The starting design is an antibody Fv that sits against a largely helical patch of a DUF4754 domain-containing protein.

Target sequence: MKKAYAVLINELLQQYHYKKENLNSAIATAEAVRQLSLNDYAFRLSIGMEGLASVARAAGDDVSADALESLVSLCNCGEIPSPVSLEHFSA

Starting Fv: VH: QITLKESGPTLVKPTQTLTLTCTVSGFRLKLYIINWIRQPPGKALEWLGVIFATGEKIYNAAFMSRLTITKDNSKNQVVLTMNNMDPVDTATYYCARTDTYFDGFFFDYWGQGTLVTVSS VL: DIQMTQSPSSLSASVGDRVTITCKASQDISDRLAWYQQKPGKAPKLLIYDASNRFTGVPDRFSGSGYGTDFTFTISSLQPEDIATYFCQQYYSLPFTFGQGTKLEIK

Predicted structure:
């Protein structure tokens, strides 16, 4: 996938993992509300990734689109990845 | 221009079912949390329940036997259904938004409210 | 259920006065408290969240403070447009609950 997409995905992944860590700290809120709020945030992440995949597909960048769709599938299975290194991505 | 607007009947007879619709604009309903809140005349507001962006719901235990919240993201609509209405349920009913970005469960934008009177 | 008790129930003040409204929770709610303004016939507006943070577009004369059980809402210099009912809301535990409101009038 192109580096520009990887940068945007990393921003979304950082926000998700930051929110998850904050919910693991002792902010007293009903457990159901905490978990459903995190699920909503993960859903927002998945929608953002689908949007980027659609943009890449429309631009004819099928390599990036396939990579982004694979991330969406992984997230939908409950596997939210850590932000990735940008050193190995093309410009 | 974030807006929420409640619509439905203003007069309901005891034992009937109330159905209210919250129509939203200026944001994607799919990504946001919608609450229902009511205010009986001269009393404090009461939180009734919530529907999350994913469609998951939590109801106030005092109302959960009579209450259903559903939504249709394609119509930007959230629907409250409350069975077996009683005169004590006379109140102004509001829908209100919560943004998942914040760590707090507060209501950043509200509808104008609709007064529902329950009487014979 | 967490009870939220506001004081006073109503008050009357002059333009330019400092106005203080208190909200007391029946148990420790940390900073999980919001303040709202509601003008007659209008939708409530969020003013303060997490006890002390002003929401977007809220004038600097509105402020909040507190932690635990005792919370204060302040208008530093009352303006004519501030006639409203003000109320607090806790979001520490379910069900979320509200104070009964404070009706503010101008002399």

Numbering runs sequentially along each chain. Heavy-chain CDR-H2 lies along the target from A32 to F43, hydrogen bonding to D40, while CDR-H1 covers target F43 and I47. CDR-H3 reaches the positively charged target residues K19 and R44, and light-chain CDR-L3 rests on target A28, A30 and V33.

Every binding verdict here comes from a predicted score, and the structures too are computed, not measured. Each mutant is made from, and compared with, the best design so far, called the incumbent.

## Mutant 1: heavy-chain A53F and T100K

Heavy-chain A53 and T100 both touch target D40, and T100 also hydrogen bonds to target K19 and R44. Replacing them with phenylalanine and lysine brings a large predicted loss, so the start remains the incumbent. The mutant cannot be placed reliably on the target. Crowding at 53, or lysine repelling the nearby positive charges, is plausible but untested separately.

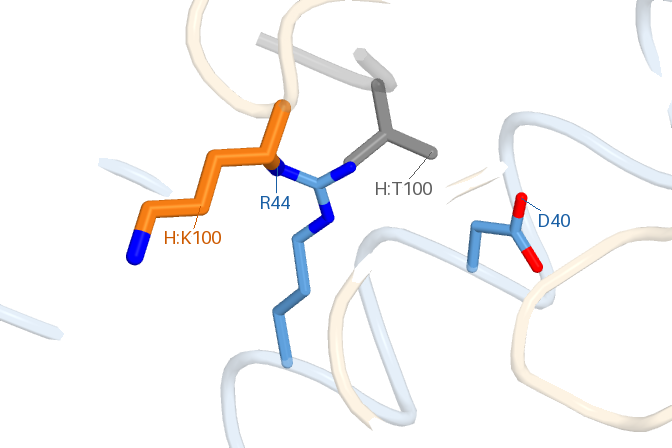
Heavy-chain T100K is shown with the old side chain gray, the new one orange, and target D40 and R44 blue. Dashes in these pictures mark polar contacts in a single prediction; a bond that most other predictions lack is treated as absent in the text.

## Mutant 2: heavy-chain A53M

Heavy-chain A53, which meets target D40 through packing and a backbone hydrogen bond, now becomes methionine. Predicted affinity rises, and this mutant is the new incumbent. M53 keeps those contacts and extends to target F43, suggesting that a flexible nonpolar chain covers surface that alanine cannot reach. Elsewhere, heavy-chain D103 gains a hydrogen bond to target Y41, while heavy-chain D99 loses its salt bridge to target R44.

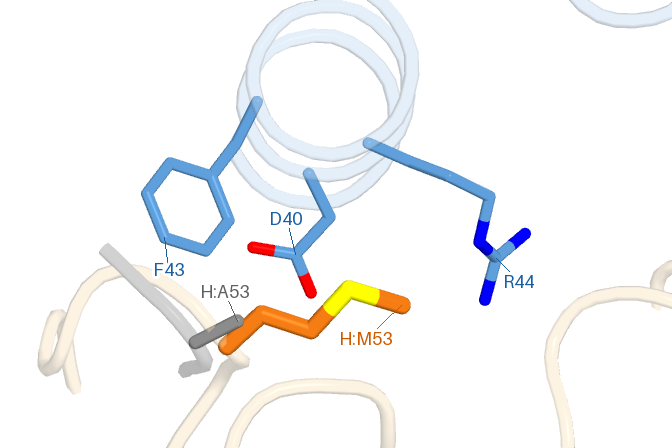
Heavy-chain A53M appears beside target D40, F43 and R44.

## Mutant 3: heavy-chain T100L and Y101E

In the incumbent, heavy-chain T100 hydrogen bonds to target Y41 and R44, and heavy-chain Y101 makes a backbone hydrogen bond to target K19. The double replacement ranks better and is carried forward. L100 nestles against target S37, D40 and Y41, and E101 forms salt bridges with target K19 and R44. Fuller packing and complementary charge may each help, though their shares are unknown.

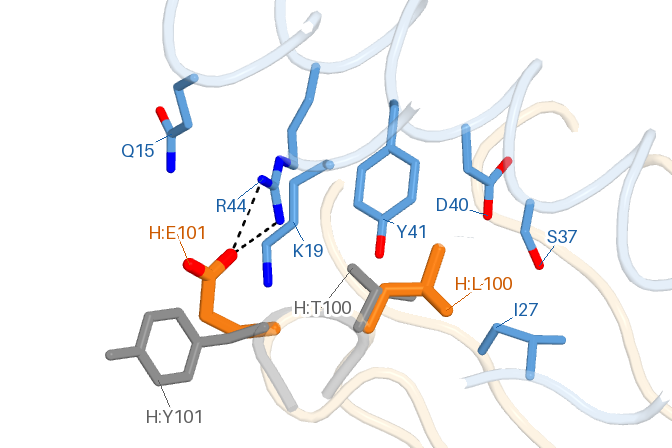
Heavy-chain T100L and Y101E are drawn with target residues including K19, S37, D40, Y41 and R44.

## Mutant 4: heavy-chain D103F

Heavy-chain D103 forms a salt bridge with target K19, touches A26 and hydrogen bonds to Y41. Phenylalanine here is predicted to be harmless, without displacing the incumbent. The ring lies against target K19, N22 and Y41, so new packing may offset the lost polar contacts.

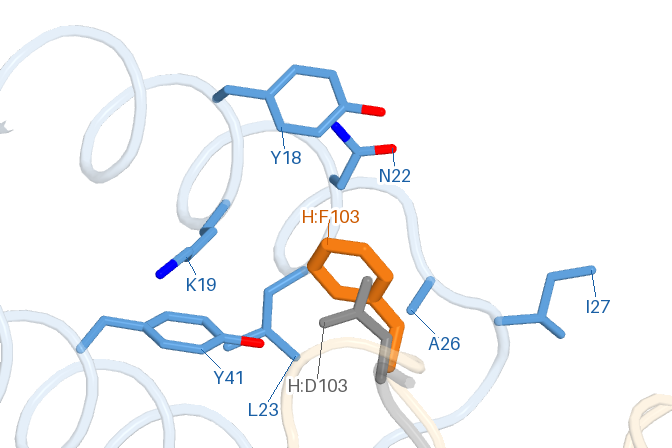
Heavy-chain D103F is shown among target residues including K19, N22, A26 and Y41.

## Mutant 5: heavy-chain I58W and L100D

Heavy-chain I58 covers target A32, V33 and L36, while heavy-chain L100 covers target S37, D40 and Y41. With tryptophan and aspartate in their places, the mutant is far inferior by the score. W58 loses target L36. D100 gains a salt bridge to target R44 but gives up S37 and D40, and CDR-H3 loses its salt bridges to target K19. Excess bulk at 58 or an acid near target D40 could be responsible.

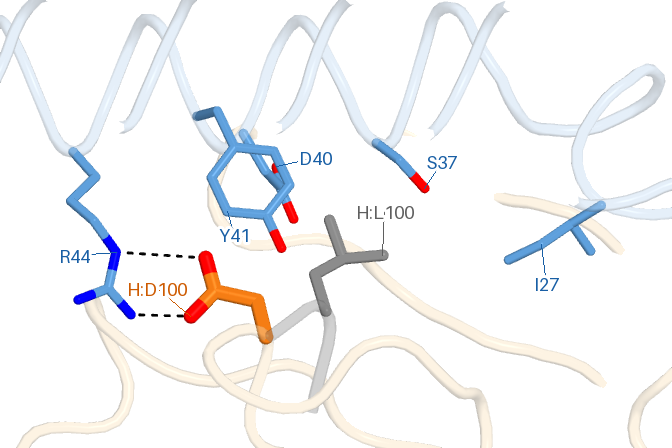
Heavy-chain L100D appears with target I27, S37, D40, Y41 and R44.

## Mutant 6: heavy-chain M53I and E101A

These replacements alter heavy-chain M53, which lies on target D40, F43 and R44, and heavy-chain E101, which pairs with target K19 and R44. Predicted affinity falls sharply. I53 keeps the same partners, but A101 only grazes its own, and heavy-chain K30 comes off target F43 and I47. Lost charge pairing is a reasonable suspect, although the branched isoleucine could also disturb its neighbours.

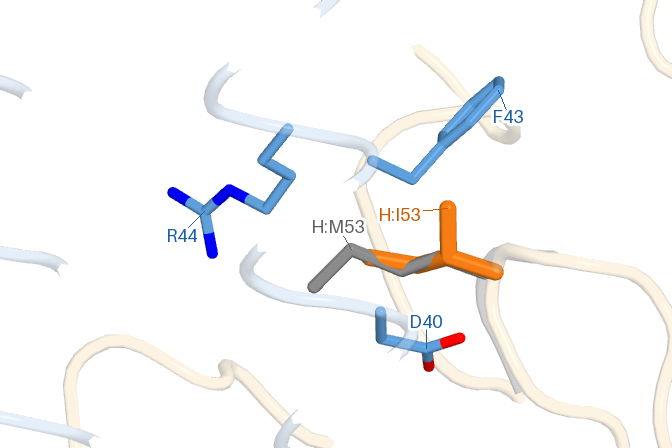
Heavy-chain M53I is drawn against target D40, F43 and R44.

## Mutant 7: heavy-chain T54W

Heavy-chain T54 touches target N39 and F43 and makes a backbone hydrogen bond to D40. The tryptophan mutant ranks far worse. W54 loses only the N39 contact, and new bonds to target R44 appear elsewhere, so the contacts do not explain so large a drop. The site may simply suit a small side chain.

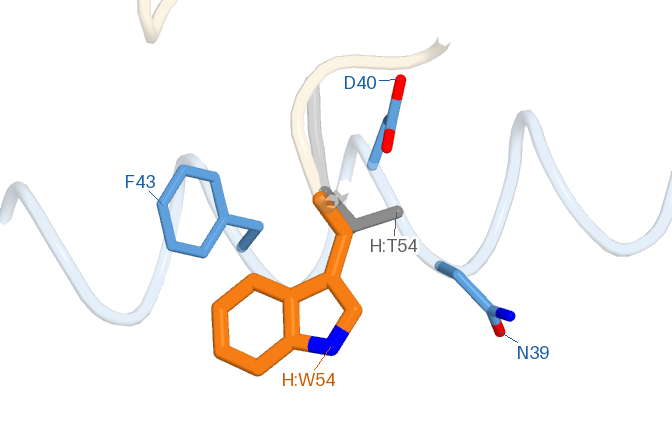
Heavy-chain T54W is shown next to target N39, D40 and F43.

## Mutant 8: light-chain Y92F

Light-chain Y92 rests on target T29, and their backbones share a hydrogen bond. Removing its hydroxyl leaves predicted affinity about level, and the incumbent stays. F92 touches target A28 instead, which suggests that this target loop accepts the ring in more than one arrangement.

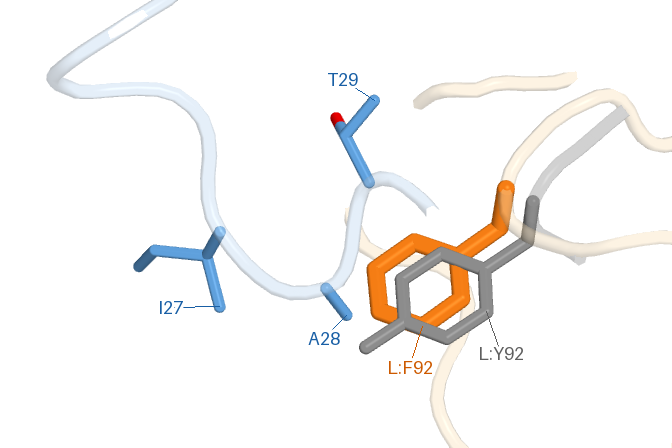
Light-chain Y92F appears alongside target I27, A28 and T29.

## Mutant 9: heavy-chain E56N

Heavy-chain E56 leans on target L36 and hydrogen bonds to target N39. Asparagine is predicted to be harmful here. N56 retains the L36 contact but loses the hydrogen bond, probably because the shorter side chain cannot span the gap.

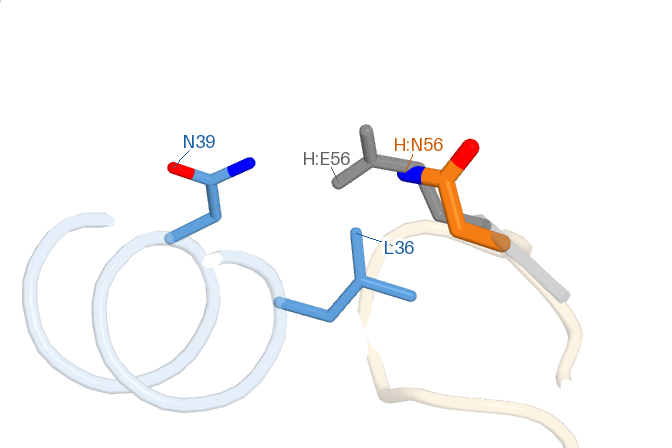
Heavy-chain E56N is drawn with target L36 and N39.

## Mutant 10: heavy-chain L100I and light-chain F96Y

Heavy-chain L100 sits against target S37, D40 and Y41, whereas light-chain F96 has no consistent target partner. The mutant ranks about the same and is not retained. I100 exchanges target D40 for R44, and Y96 just brushes target V33. Position 100 seems to accept either of these similarly sized aliphatic residues.

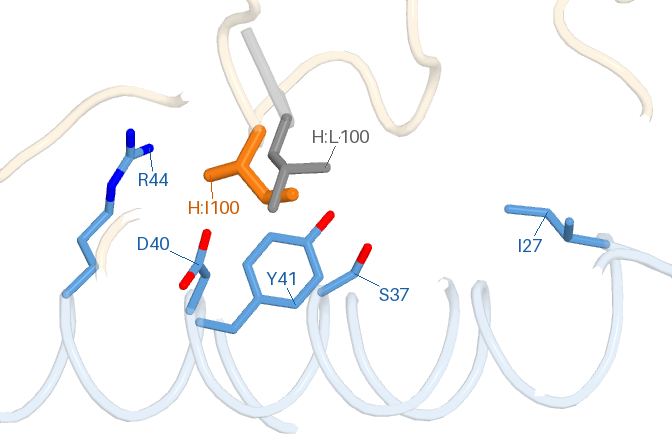
Heavy-chain L100I is shown with target I27, S37, D40, Y41 and R44.

## Mutant 11: heavy-chain F52M

The ring of heavy-chain F52 lies across target L36, S37 and D40. Methionine brings neither a clear predicted gain nor a loss, so F52 stays. M52 still reaches target L36 and D40, implying that a long nonpolar chain can stand in for the ring.

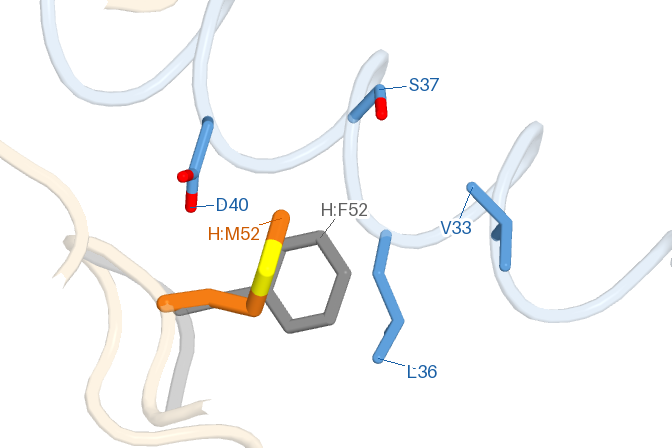
Heavy-chain F52M appears with target V33, L36, S37 and D40.

## Mutant 12: heavy-chain K57M and I58Q

Heavy-chain K57 scarcely reaches target L36, while heavy-chain I58 rests on target A32, V33 and L36. Together the replacements are predicted to be harmless, and the incumbent is unchanged. M57 remains marginal, and Q58 only skims the patch that isoleucine covers. Close packing at 58 may therefore contribute little.

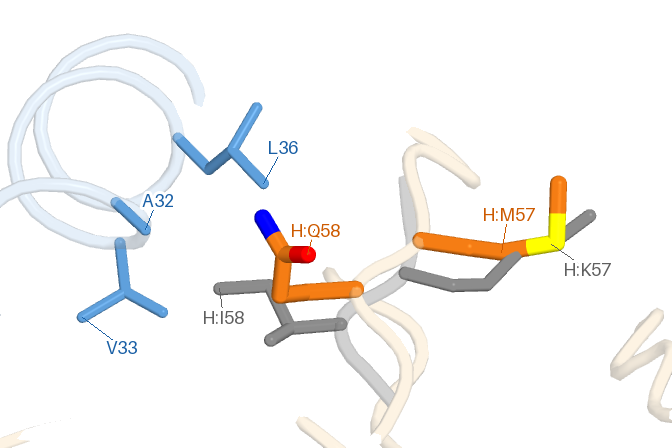
Heavy-chain I58Q and K57M are drawn near target A32, V33 and L36.

## Mutant 13: heavy-chain I58L and D103N

Leucine replaces heavy-chain I58 over target A32, V33 and L36, and asparagine replaces heavy-chain D103, which contacts target K19, A26 and Y41. By the score this is roughly a tie, so neither is kept. L58 covers the same patch, while N103 holds only the hydrogen bond to Y41. As with D103F, the salt bridge from this position looks dispensable.

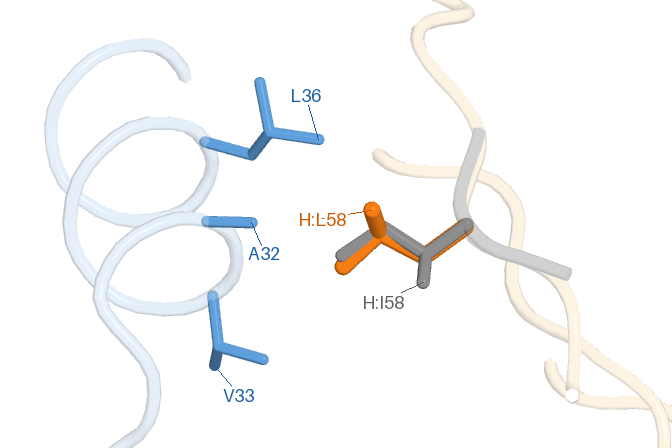
Heavy-chain I58L is shown beside target A32, V33 and L36.

## Mutant 14: light-chain L94K

Light-chain L94 meets the nonpolar target residues A30 and V33. Changing it to lysine gives a predicted loss. K94 touches the same residues, but placing a charge against them probably costs favourable interactions with water. Heavy-chain E101 also loses its salt bridge to target K19, a change of uncertain importance.

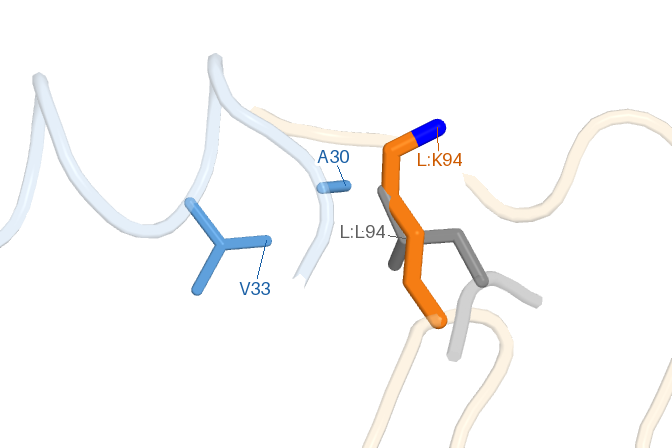
Light-chain L94K appears against target A30 and V33.

## Mutant 15: heavy-chain K30I and F105M

Heavy-chain K30 lies on target F43 and I47, and heavy-chain F105 on target I27 and V33. With isoleucine and methionine, the mutant is superior by the score and becomes the incumbent. I30 keeps lysine's partners, M105 keeps only V33, and heavy-chain E101 again loses its salt bridge to target K19. The contacts alone do not explain the gain. Isoleucine may better match a nonpolar patch, but neither replacement is tested alone.

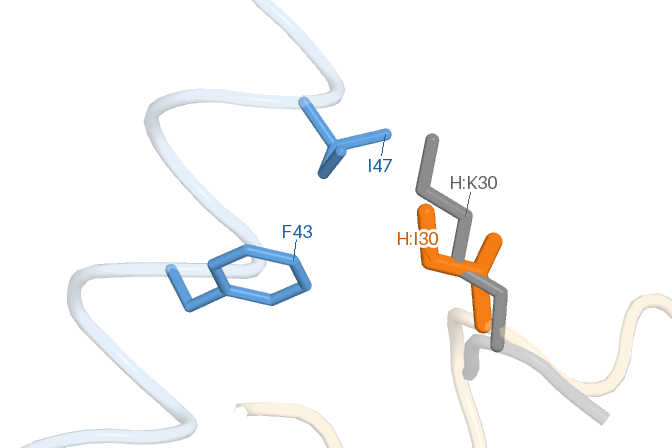
Heavy-chain K30I is drawn with target F43 and I47.

## Mutant 16: heavy-chain L100I and light-chain L94W

Heavy-chain L100 contacts target S37, D40 and Y41, and light-chain L94 contacts target A30 and V33. Replacing both is predicted to be very harmful. I100 loses S37, W94 shifts from target A30 to A32, and heavy-chain M105 leaves target V33. Since L100I is tolerated in mutant 10, the bulky tryptophan is the likelier cause, though the backgrounds differ.

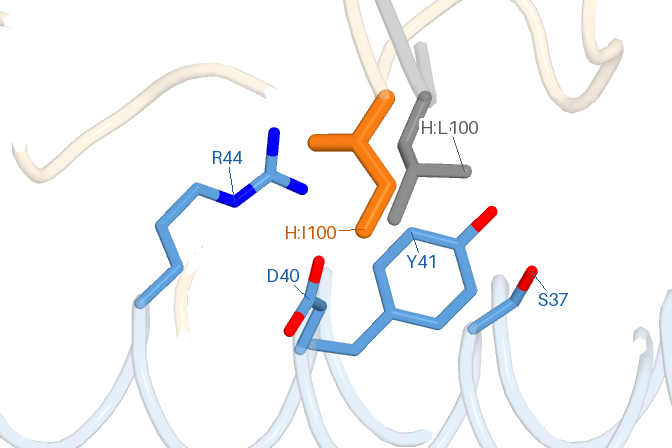
Heavy-chain L100I is shown near target S37, D40, Y41 and R44.

## Mutant 17: heavy-chain I30L and F52L

Leucine replaces both heavy-chain I30, on target F43 and I47, and heavy-chain F52, on target L36 and D40. The result ranks far worse and is discarded. No dependable model of the complex emerges, so the cause is unresolved. Both positions stay nonpolar, hinting that shape matters at one or both.

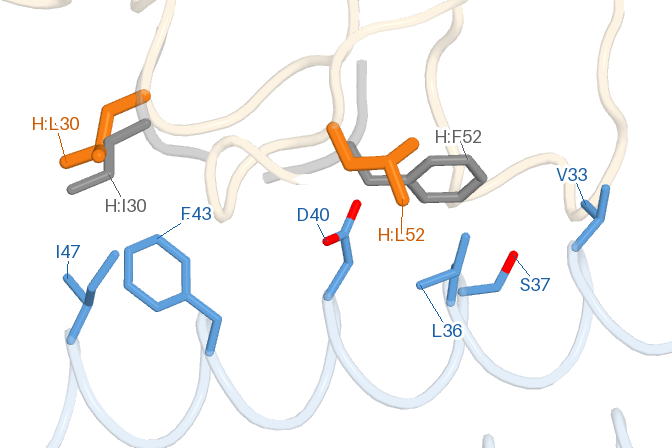
Heavy-chain F52L and I30L appear with target residues including L36, D40, F43 and I47.

## The final design and what the target favours

The best design overall is mutant 15, which carries heavy-chain K30I, A53M, T100L, Y101E and F105M. It ranks far better than the start, and its interface is predicted with moderate confidence.

Final Fv: VH: QITLKESGPTLVKPTQTLTLTCTVSGFRLILYIINWIRQPPGKALEWLGVIFMTGEKIYNAAFMSRLTITKDNSKNQVVLTMNNMDPVDTATYYCARTDLEFDGMFFDYWGQGTLVTVSS VL: DIQMTQSPSSLSASVGDRVTITCKASQDISDRLAWYQQKPGKAPKLLIYDASNRFTGVPDRFSGSGYGTDFTFTISSLQPEDIATYFCQQYYSLPFTFGQGTKLEIK

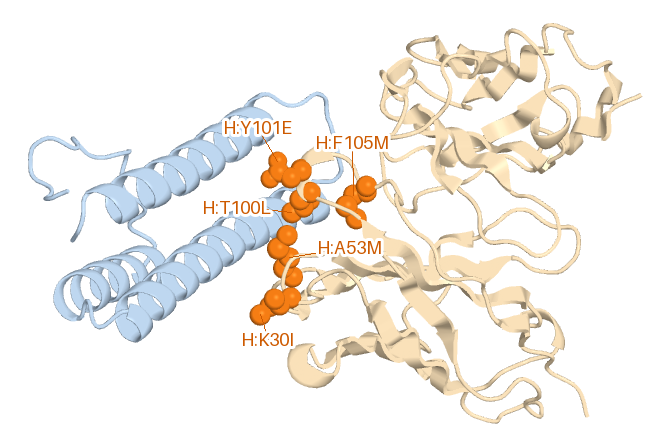
The whole final complex shows the target in pale blue, the binder in pale orange, and side chains that differ from the start as orange spheres.

The predictions favour nonpolar coverage of the target's helical surface from V33 to I47. On the heavy chain, that means methionine at 53 reaching target F43, leucine or possibly isoleucine at 100 against target Y41, and phenylalanine or methionine at 52 over target L36. Heavy-chain I30 and M105 are favoured as a pair, and leucine suits light-chain 94 beside target V33.

Around this core, they favour a small threonine at heavy-chain 54, glutamate at heavy-chain 56 reaching target N39, and glutamate at heavy-chain 101 near target R44, the last supported only by double replacements. Heavy-chain 57, 58 and 103 and light-chain 92 and 96 appear to allow some variation.

The clearest things to avoid are tryptophan at heavy-chain 54, asparagine at heavy-chain 56 and lysine at light-chain 94, each predicted to be harmful alone. The predictions also strongly disfavour the heavy-chain pairs A53F with T100K, I58W with L100D, M53I with E101A, and I30L with F52L, as well as heavy-chain L100I with light-chain L94W. Overall, they favour well-fitted nonpolar side chains over sheer bulk, with charged ones placed where the target offers a polar partner.